Designing a minibinder against a Rhodocyclales protein

The target is a surface-adhesin protein E-like domain-containing protein from unclassified Rhodocyclales.

Target sequence: MRKAILMVLLTAMCSRAMADWVAIDDASYGRTYVNPGTISKSGELVKVWELIDLKQSREHEGKSFFSFTSEVEYDCVRKTFQVLNTAGLTEHMAKGEVIAGGAGPRQWRPVTGGTAAERSWRFVCGKK

Starting binder sequence: EKKKKKELKKKMEKAMAELEKLMQEFMKEAKKLAKKGGNKKGAKKLKKLLSKVLFYYYFLYYKNLPDDKEVEEALKKQ

The predicted pose of the binder on its target:
């Protein structure tokens, strides 16, 4: 009984974090999501996992991929972001196998108005 | 303003396509260097780095595409 209760609690925690993708943009190429369960705040900086789900596959080294995940850090005061990690995946919604990606150059870039980056920034920084 | 944002999107699409093509060419050259020069470890590291750079720029590309909604809202104010 104790082991079954623990398994249910672990499954619920994992499902909540993994299943809680919130769409923040829907365009002709695909949809962009943030995962609120992965938000980590440190002062003015916010880390979050994001997902881009493609409507049409792209190819890399002879393999098709349908989605990317990325760990992104936002500066809520300066309105900038940097990409910490990326991964391309063979199936939609970050499923299947990782085919490419890794830690990127840590380089702060502006969050430009009228872009998906701005929508993510507004969402994770609580801006209107 | 709508015309300028469409032109920017097309330029970004072209730039991303050219980068993708260039990265594929670099990966081919890395494979040739691994076969000919015998430095398979260095060639594998180079391919891994090129793959990271490509996926970093894929992400930036999609995050920075101009949003048509703001163009439509600006046109409504005219």
């Amino acid at each position: 009984m104790r082991k079954a209760i623990l398994m249910v609690l672990l499954t619920a925690m994992c499902s909540r974090a993994m299943a809680d993708w919130v769409a923040i943009d829907d365009a002709s190429y695909g949809r962009t999501y943030v995962n609120p369960g992965t938000i980590s705040k440190s002062g003015e900086l916010v880390k979050v996992w994001e997902l881009i789900d493609l409507k049409q596959s792209r190819e890399h080294e002879g393999k098709s991929f349908f989605s990317f995940t990325s760990e992104v850090e936002y500066d809520c005061v300066r309105k900038t972001f940097q990409v910490l990690n990326t991964a391309g995946l063979t199936e939609h919604m970050a499923k299947g196998e990782v085919i490419a990606g890794g830690a990127g150059p840590r380089q702060w870039r502006p969050v430009t108005g009228g872009t998906a980056a701005e929508r993510s920034w507004r969402f994770v920084c609580g801006k209107k | 303003e709508k015309k300028k944002k469409k032109e920017l999107k097309k330029k970004m699409e072209k730039a991303m396509a050219e980068l993708e093509k260039l990265m594929q060419e670099f990966m081919k050259e890395a494979k040739k260097l691994a076969k000919k020069g015998g430095n398979k470890k260095g060639a594998k590291k180079l391919k891994k780095l090129l793959s990271k750079v490509l996926f970093y720029y894929y992400f930036l590309y999609y995050k920075n595409l101009p949003d048509d909604k703001e163009v439509e809202e600006a046109l409504k104010k005219q």

All structures and binding effects here are computed, and none has been tested by experiment.

Problem: The first candidate changes binder Tyr56 to Asp and Lys63 to Asn. Tyr56 touches target Val83, Pro105 and Arg109, while Lys63 forms a salt bridge with target Glu50 and hydrogen bonds with Ala116, Ala117 and Ser120. How does it fare?

Solution: It greatly underperforms in silico, so the start remains the working design. The binder cannot be placed reliably, leaving its contacts unknown. A charge beside nonpolar target Val83 and Pro105 may be costly.

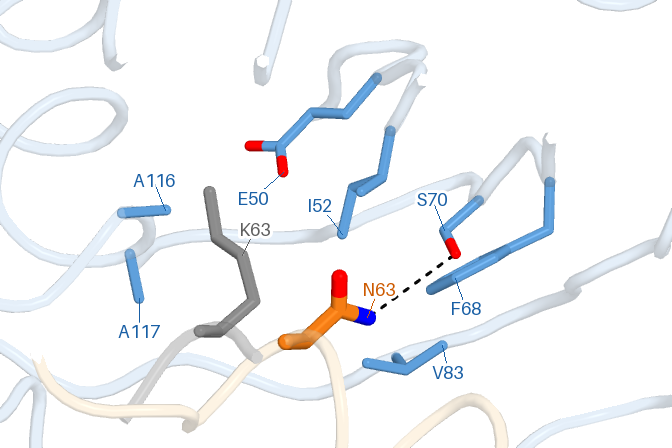
Lys63 to Asn near target Glu50, Ala116 and Ala117, with the old side chain gray, the new orange and target residues blue. In every panel, a dashed line is a polar contact in that particular model; the text follows the consensus of the predictions, so the two can differ.

Problem: Binder Lys52 rests against target Gly101 and Gly102, and binder Tyr57 grazes target Arg109. What follows from Lys52 to Arg with Tyr57 to Glu?

Solution: The pair is predicted to strengthen binding and is kept. Arg52 hydrogen-bonds to the backbone of target Ala103, while Glu57 has no stable partner. Arginine's broad, donor-rich tip may suit this loop's exposed backbone.

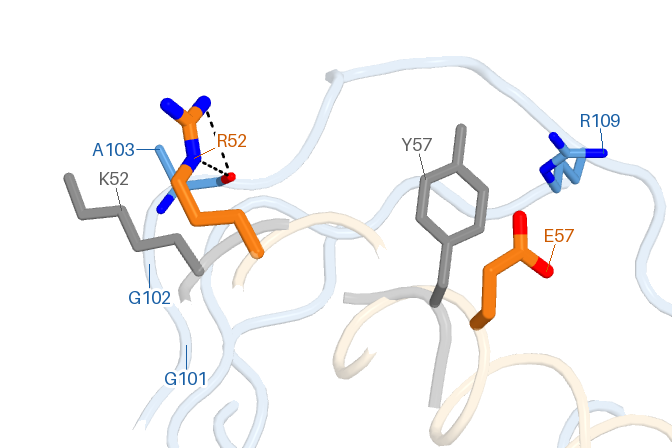
Lys52 to Arg and Tyr57 to Glu, with target Gly102, Ala103 and Arg109.

Problem: Binder Lys47 makes a salt bridge with target Glu61, and Tyr56 still lies by target Val83, Pro105 and Arg109. What about Lys47 to Phe with Tyr56 to Gln?

Solution: This candidate is superior by the score and becomes the working design. Phe47 leans on target Glu61. Gln56 touches target Val83 and Gly104 and hydrogen-bonds to the Pro105 backbone. A neutral amide plausibly suits this loop, though either substitution could be responsible.

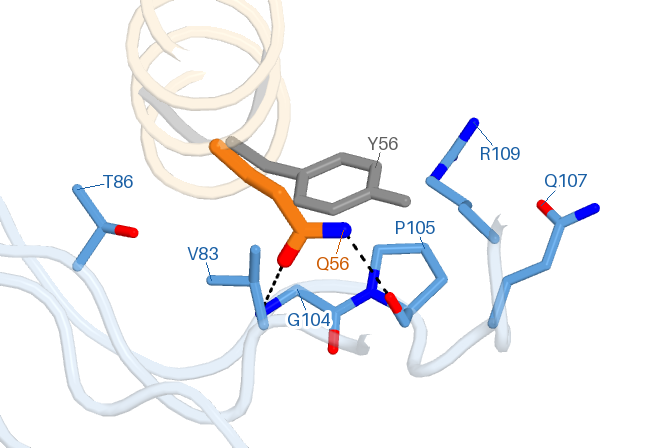
Tyr56 to Gln, with target Val83, Gly104 and Pro105.

Problem: Binder Tyr62 sits among target Tyr29, Ile52, Leu54 and Phe68 and hydrogen-bonds to Arg58. Binder Pro66 brushes target Gly114. How do Tyr62 to Phe and Pro66 to Thr perform?

Solution: They are computed to be highly unfavorable and are dropped. No dependable bound structure emerges. Losing the tyrosine hydroxyl, or the stiffness proline gives the binder's loop, could be the cause.

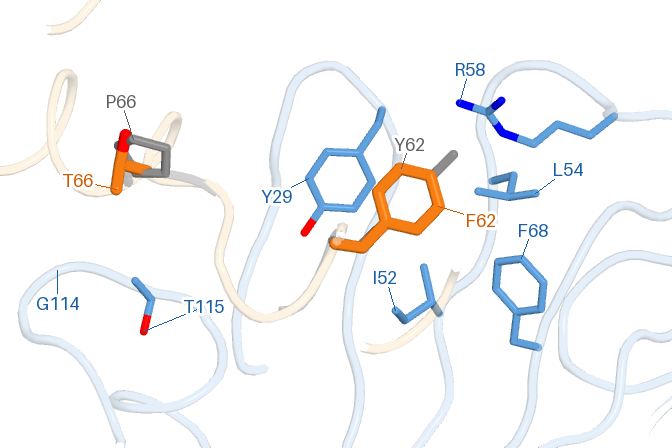
Tyr62 to Phe and Pro66 to Thr, with target Tyr29, Arg58 and Gly114.

Problem: Binder Phe55, on the second helix, meets a target patch including His60, Phe65, Phe68 and Ala100. Glu70, on the binder's third helix, has no regular contact. What do Phe55 to Met and Glu70 to Asp bring?

Solution: The candidate outperforms the working design in silico and replaces it. Met55 retains those four partners, perhaps fitting them more easily because it is flexible. Binder Ala74 and Leu75 also reach target Asp26 and Ala23, so the third helix may contribute.

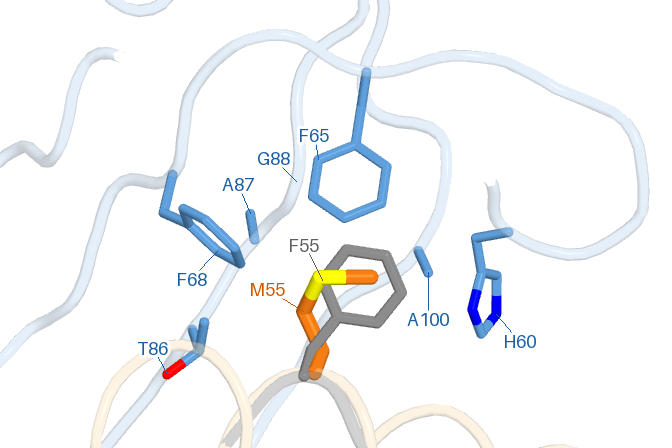
Phe55 to Met, with target His60, Phe65 and Phe68.

Problem: Binder Ala15 makes no lasting contact, whereas Lys63 engages target Glu50, Ala116, Ala117 and Ser120. What happens with Ala15 to Ser and Lys63 to Ala?

Solution: The pair is predicted to be neutral and is not adopted. Ser15 stays uninvolved. Ala63 loses the salt bridge but keeps backbone hydrogen bonds to target Ala116 and Ala117, which may suffice here.

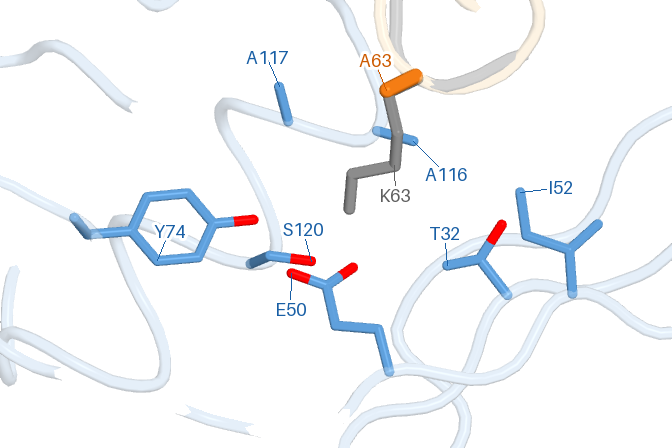
Lys63 to Ala, with target Glu50, Ala116 and Ala117.

Problem: Suppose the same Lys63 to Ala comes with Glu29 to Ala, at another binder position lacking stable contacts. What then?

Solution: The score is about level, and the working design stands. Ala29 finds no partner, and Ala63 holds a backbone bond to target Ala117. The lysine's salt bridge may only just repay the cost of shedding water.

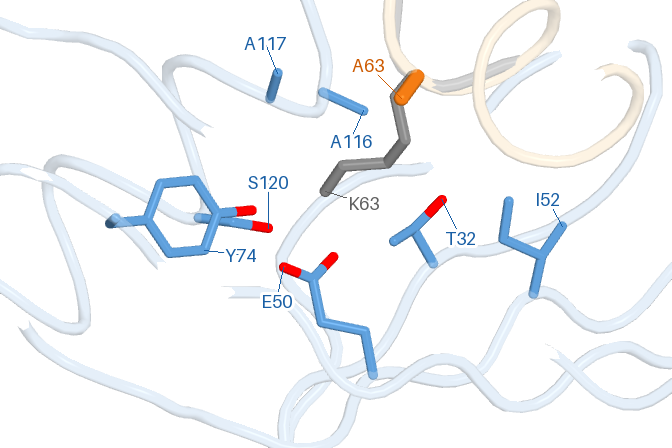
Lys63 to Ala, with target Glu50, Ala117 and Ser120.

Problem: Binder Ser51 hydrogen-bonds to target His60, and Lys69 skims target Asp26 and Ala27. How does Ser51 to Pro with Lys69 to Arg compare?

Solution: It is predicted to weaken binding sharply and is discarded. Pro51 touches His60 without that bond, Arg69 holds no contact, and binder Met27, Lys31 and Arg52 lose interactions. Proline, lacking a backbone NH, probably distorts the second helix.

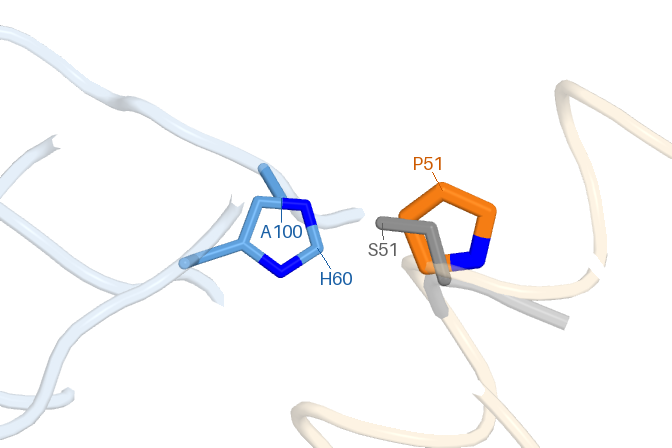
Ser51 to Pro, with target His60 and Ala100.

Problem: Binder Lys9 has no consistent partner, while Val71 lies against target Asp25 and Arg119. What is the effect of Lys9 to Arg and Val71 to Ile?

Solution: Predicted binding is essentially unchanged, and neither is retained. Arg9 remains free and Ile71 keeps the same neighbors, so its extra carbon seems to add little.

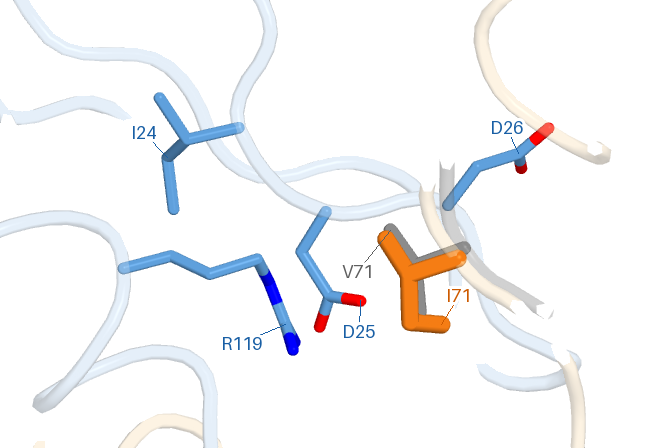
Val71 to Ile, with target Asp25 and Arg119.

Problem: Binder Tyr58 contacts target Arg58, Phe65 and Phe68, and binder Phe59 covers target strand residues including Ile52, Val72 and Val83. What comes of Tyr58 to Trp with Phe59 to Val?

Solution: The candidate is inferior by the score and is set aside. Trp58 misses target Phe65, and Val59 trades target Val72 and Val83 for Phe68 and Thr86. Binder Glu20 also loses its salt bridge to target Arg58. The original rings likely match this nonpolar surface better.

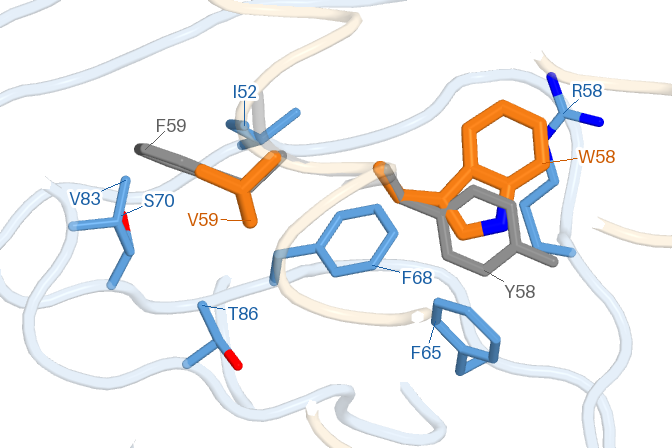
Tyr58 to Trp and Phe59 to Val, with target Ile52, Phe65 and Val83.

Problem: Binder Met27 touches target His60 and Glu61, and Leu75 touches target Ala23, Ile24 and Asp26. How do Met27 to Ala and Leu75 to Gln fare?

Solution: Predicted to be strongly deleterious, they are rejected. Neither new residue maintains contact, and binder Val71 and Ala74 lose partners too. Nonpolar side chains may help hold the flanking helices against the target.

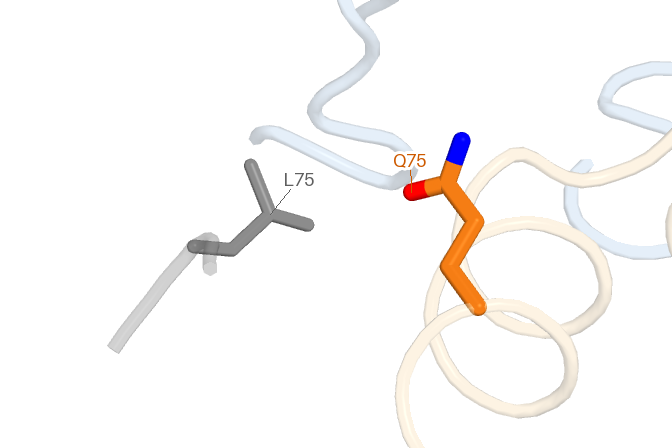
Leu75 to Gln, with the old binder overlaid on the new pose and no target residue near enough to draw.

Problem: Binder Lys5 lacks a stable contact, and Leu60 nestles against target Phe81, Val83 and Arg109. What about Lys5 to Met with Leu60 to Ile?

Solution: The substitutions are computed to be favorable and enter the working design. Ile60 keeps the same partners, and Met5 only grazes target Thr112 and Gly113. Binder Ser51 gains hydrogen bonds to target His60 and Glu61, suggesting a subtle repositioning, but the contacts do not settle the cause.

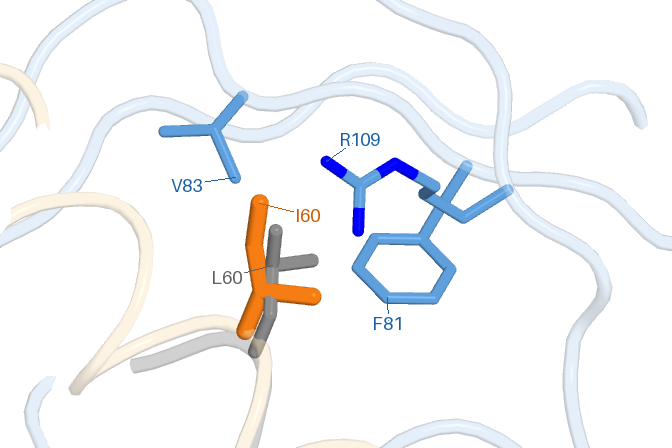
Leu60 to Ile, with target Phe81, Val83 and Arg109.

Problem: Binder Lys4 has no regular partner, and Val53 rests on target Pro105. What results from Lys4 to Ala and Val53 to Ile?

Solution: This candidate underperforms in silico and is not kept. Ala4 stays free and Ile53 still meets Pro105, which explains little. Elsewhere, binder Lys63 and Asn64 lose contacts, possibly through a shift of the helix.

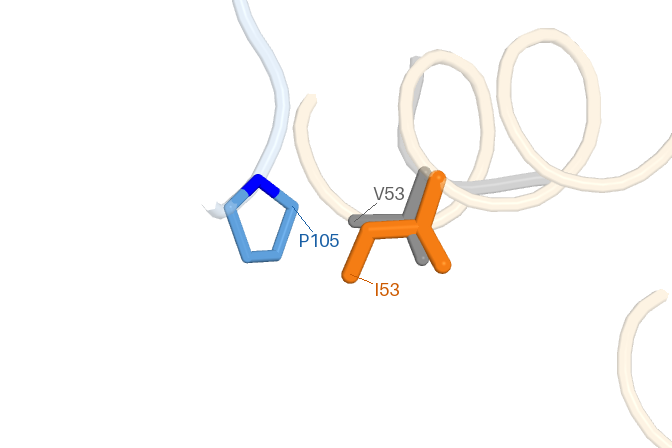
Val53 to Ile, with target Pro105.

Problem: Binder Met55 and Tyr58 share target His60, Phe65 and Phe68, and Tyr58 also reaches target Arg58. How does Met55 to Phe with Tyr58 to Gln perform?

Solution: It is far inferior by the score, so the working design stays. Phe55 keeps the shared partners, but Gln58 retains only Phe68. Since earlier working designs carried Phe55, losing the ring at 58 is probably the larger cost.

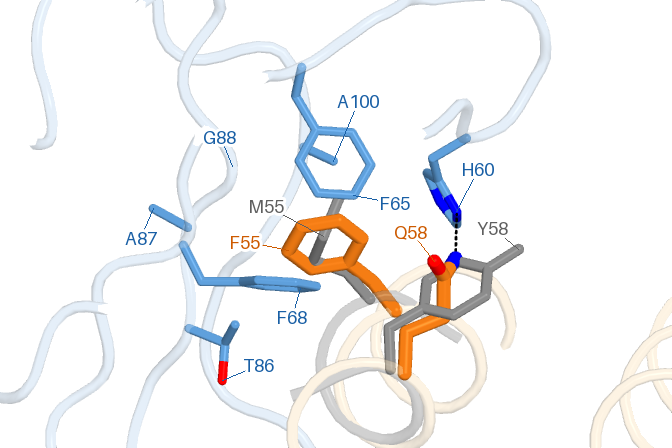
Met55 to Phe and Tyr58 to Gln, with target His60, Phe65 and Phe68.

Problem: Binder Tyr58 has those same four partners, while binder Glu7 has none that persists. What do Glu7 to Lys and Tyr58 to Thr do?

Solution: They are predicted to weaken binding and are left out. Lys7 makes no lasting contact, and Thr58 keeps target Arg58 and Phe68 but loses His60 and Phe65. Threonine appears too short to span the patch.

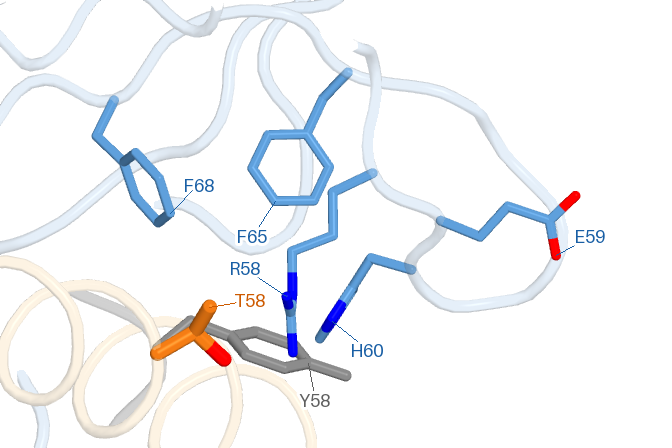
Tyr58 to Thr, with target Arg58, His60, Phe65 and Phe68.

Problem: Binder Lys63 now reaches target Ile52 and Tyr74 besides its earlier partners, and Glu73 brushes target Arg119. What happens with Lys63 to Ala and Glu73 to Ala?

Solution: The pair is computed to be unfavorable and is dropped. Ala63 keeps only backbone bonds to target Ala116 and Ala117, and Ala73 has no stable contact. Lysine may matter more in this working design, or losing Glu73 may be responsible.

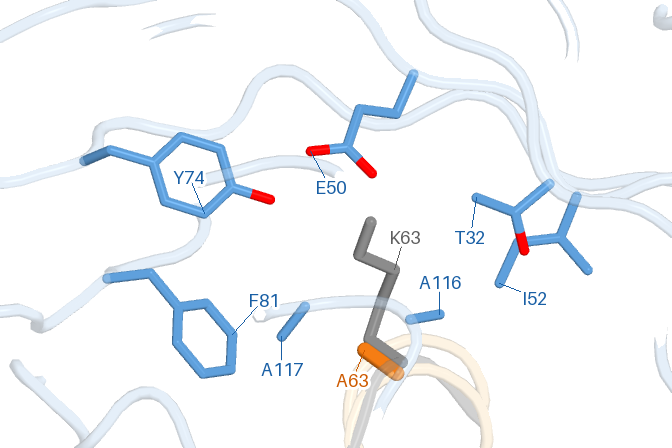
Lys63 to Ala, with target Glu50, Ile52 and Tyr74.

The best design overall, far superior to the start by the score, carries Lys5 to Met, Lys47 to Phe, Lys52 to Arg, Phe55 to Met, Tyr56 to Gln, Tyr57 to Glu, Leu60 to Ile and Glu70 to Asp.

Final binder sequence: EKKKMKELKKKMEKAMAELEKLMQEFMKEAKKLAKKGGNKKGAKKLFKLLSRVLMQEYFIYYKNLPDDKDVEEALKKQ

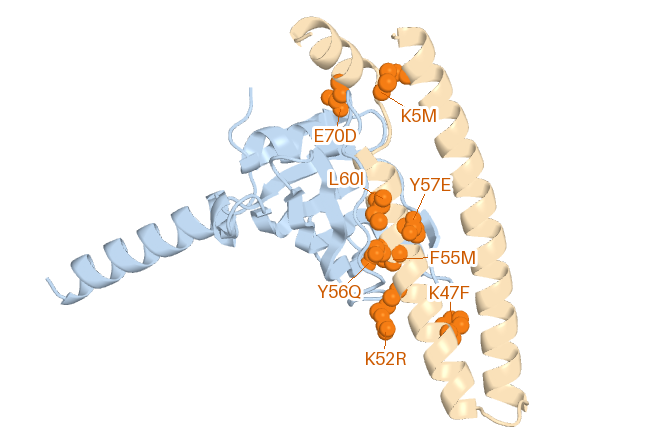
The final complex, with the target pale blue, the binder pale orange and substituted side chains as orange spheres.

Because substitutions came in pairs, individual preferences are inferences. The predictions favor a second helix that covers the target's nonpolar patches: flexible Met55 and aromatic Tyr58 against target His60, Phe65 and Phe68, aromatic Phe59 over target Ile52 and Val72, and aliphatic Ile60 by target Phe81. Around this core, they favor hydrogen bonds from binder Arg52 and Gln56 to the target backbone at Ala103 through Pro105, from Ser51 to target His60, and from Tyr62 to target Arg58. Binder position 63 supplies backbone bonds, with lysine the safer choice.

The predictions argue against binders with proline at 51, aspartate at 56, a replacement for tyrosine at 58 or 62, a small residue at 59, or the joint loss of the large nonpolar side chains at 27 and 75.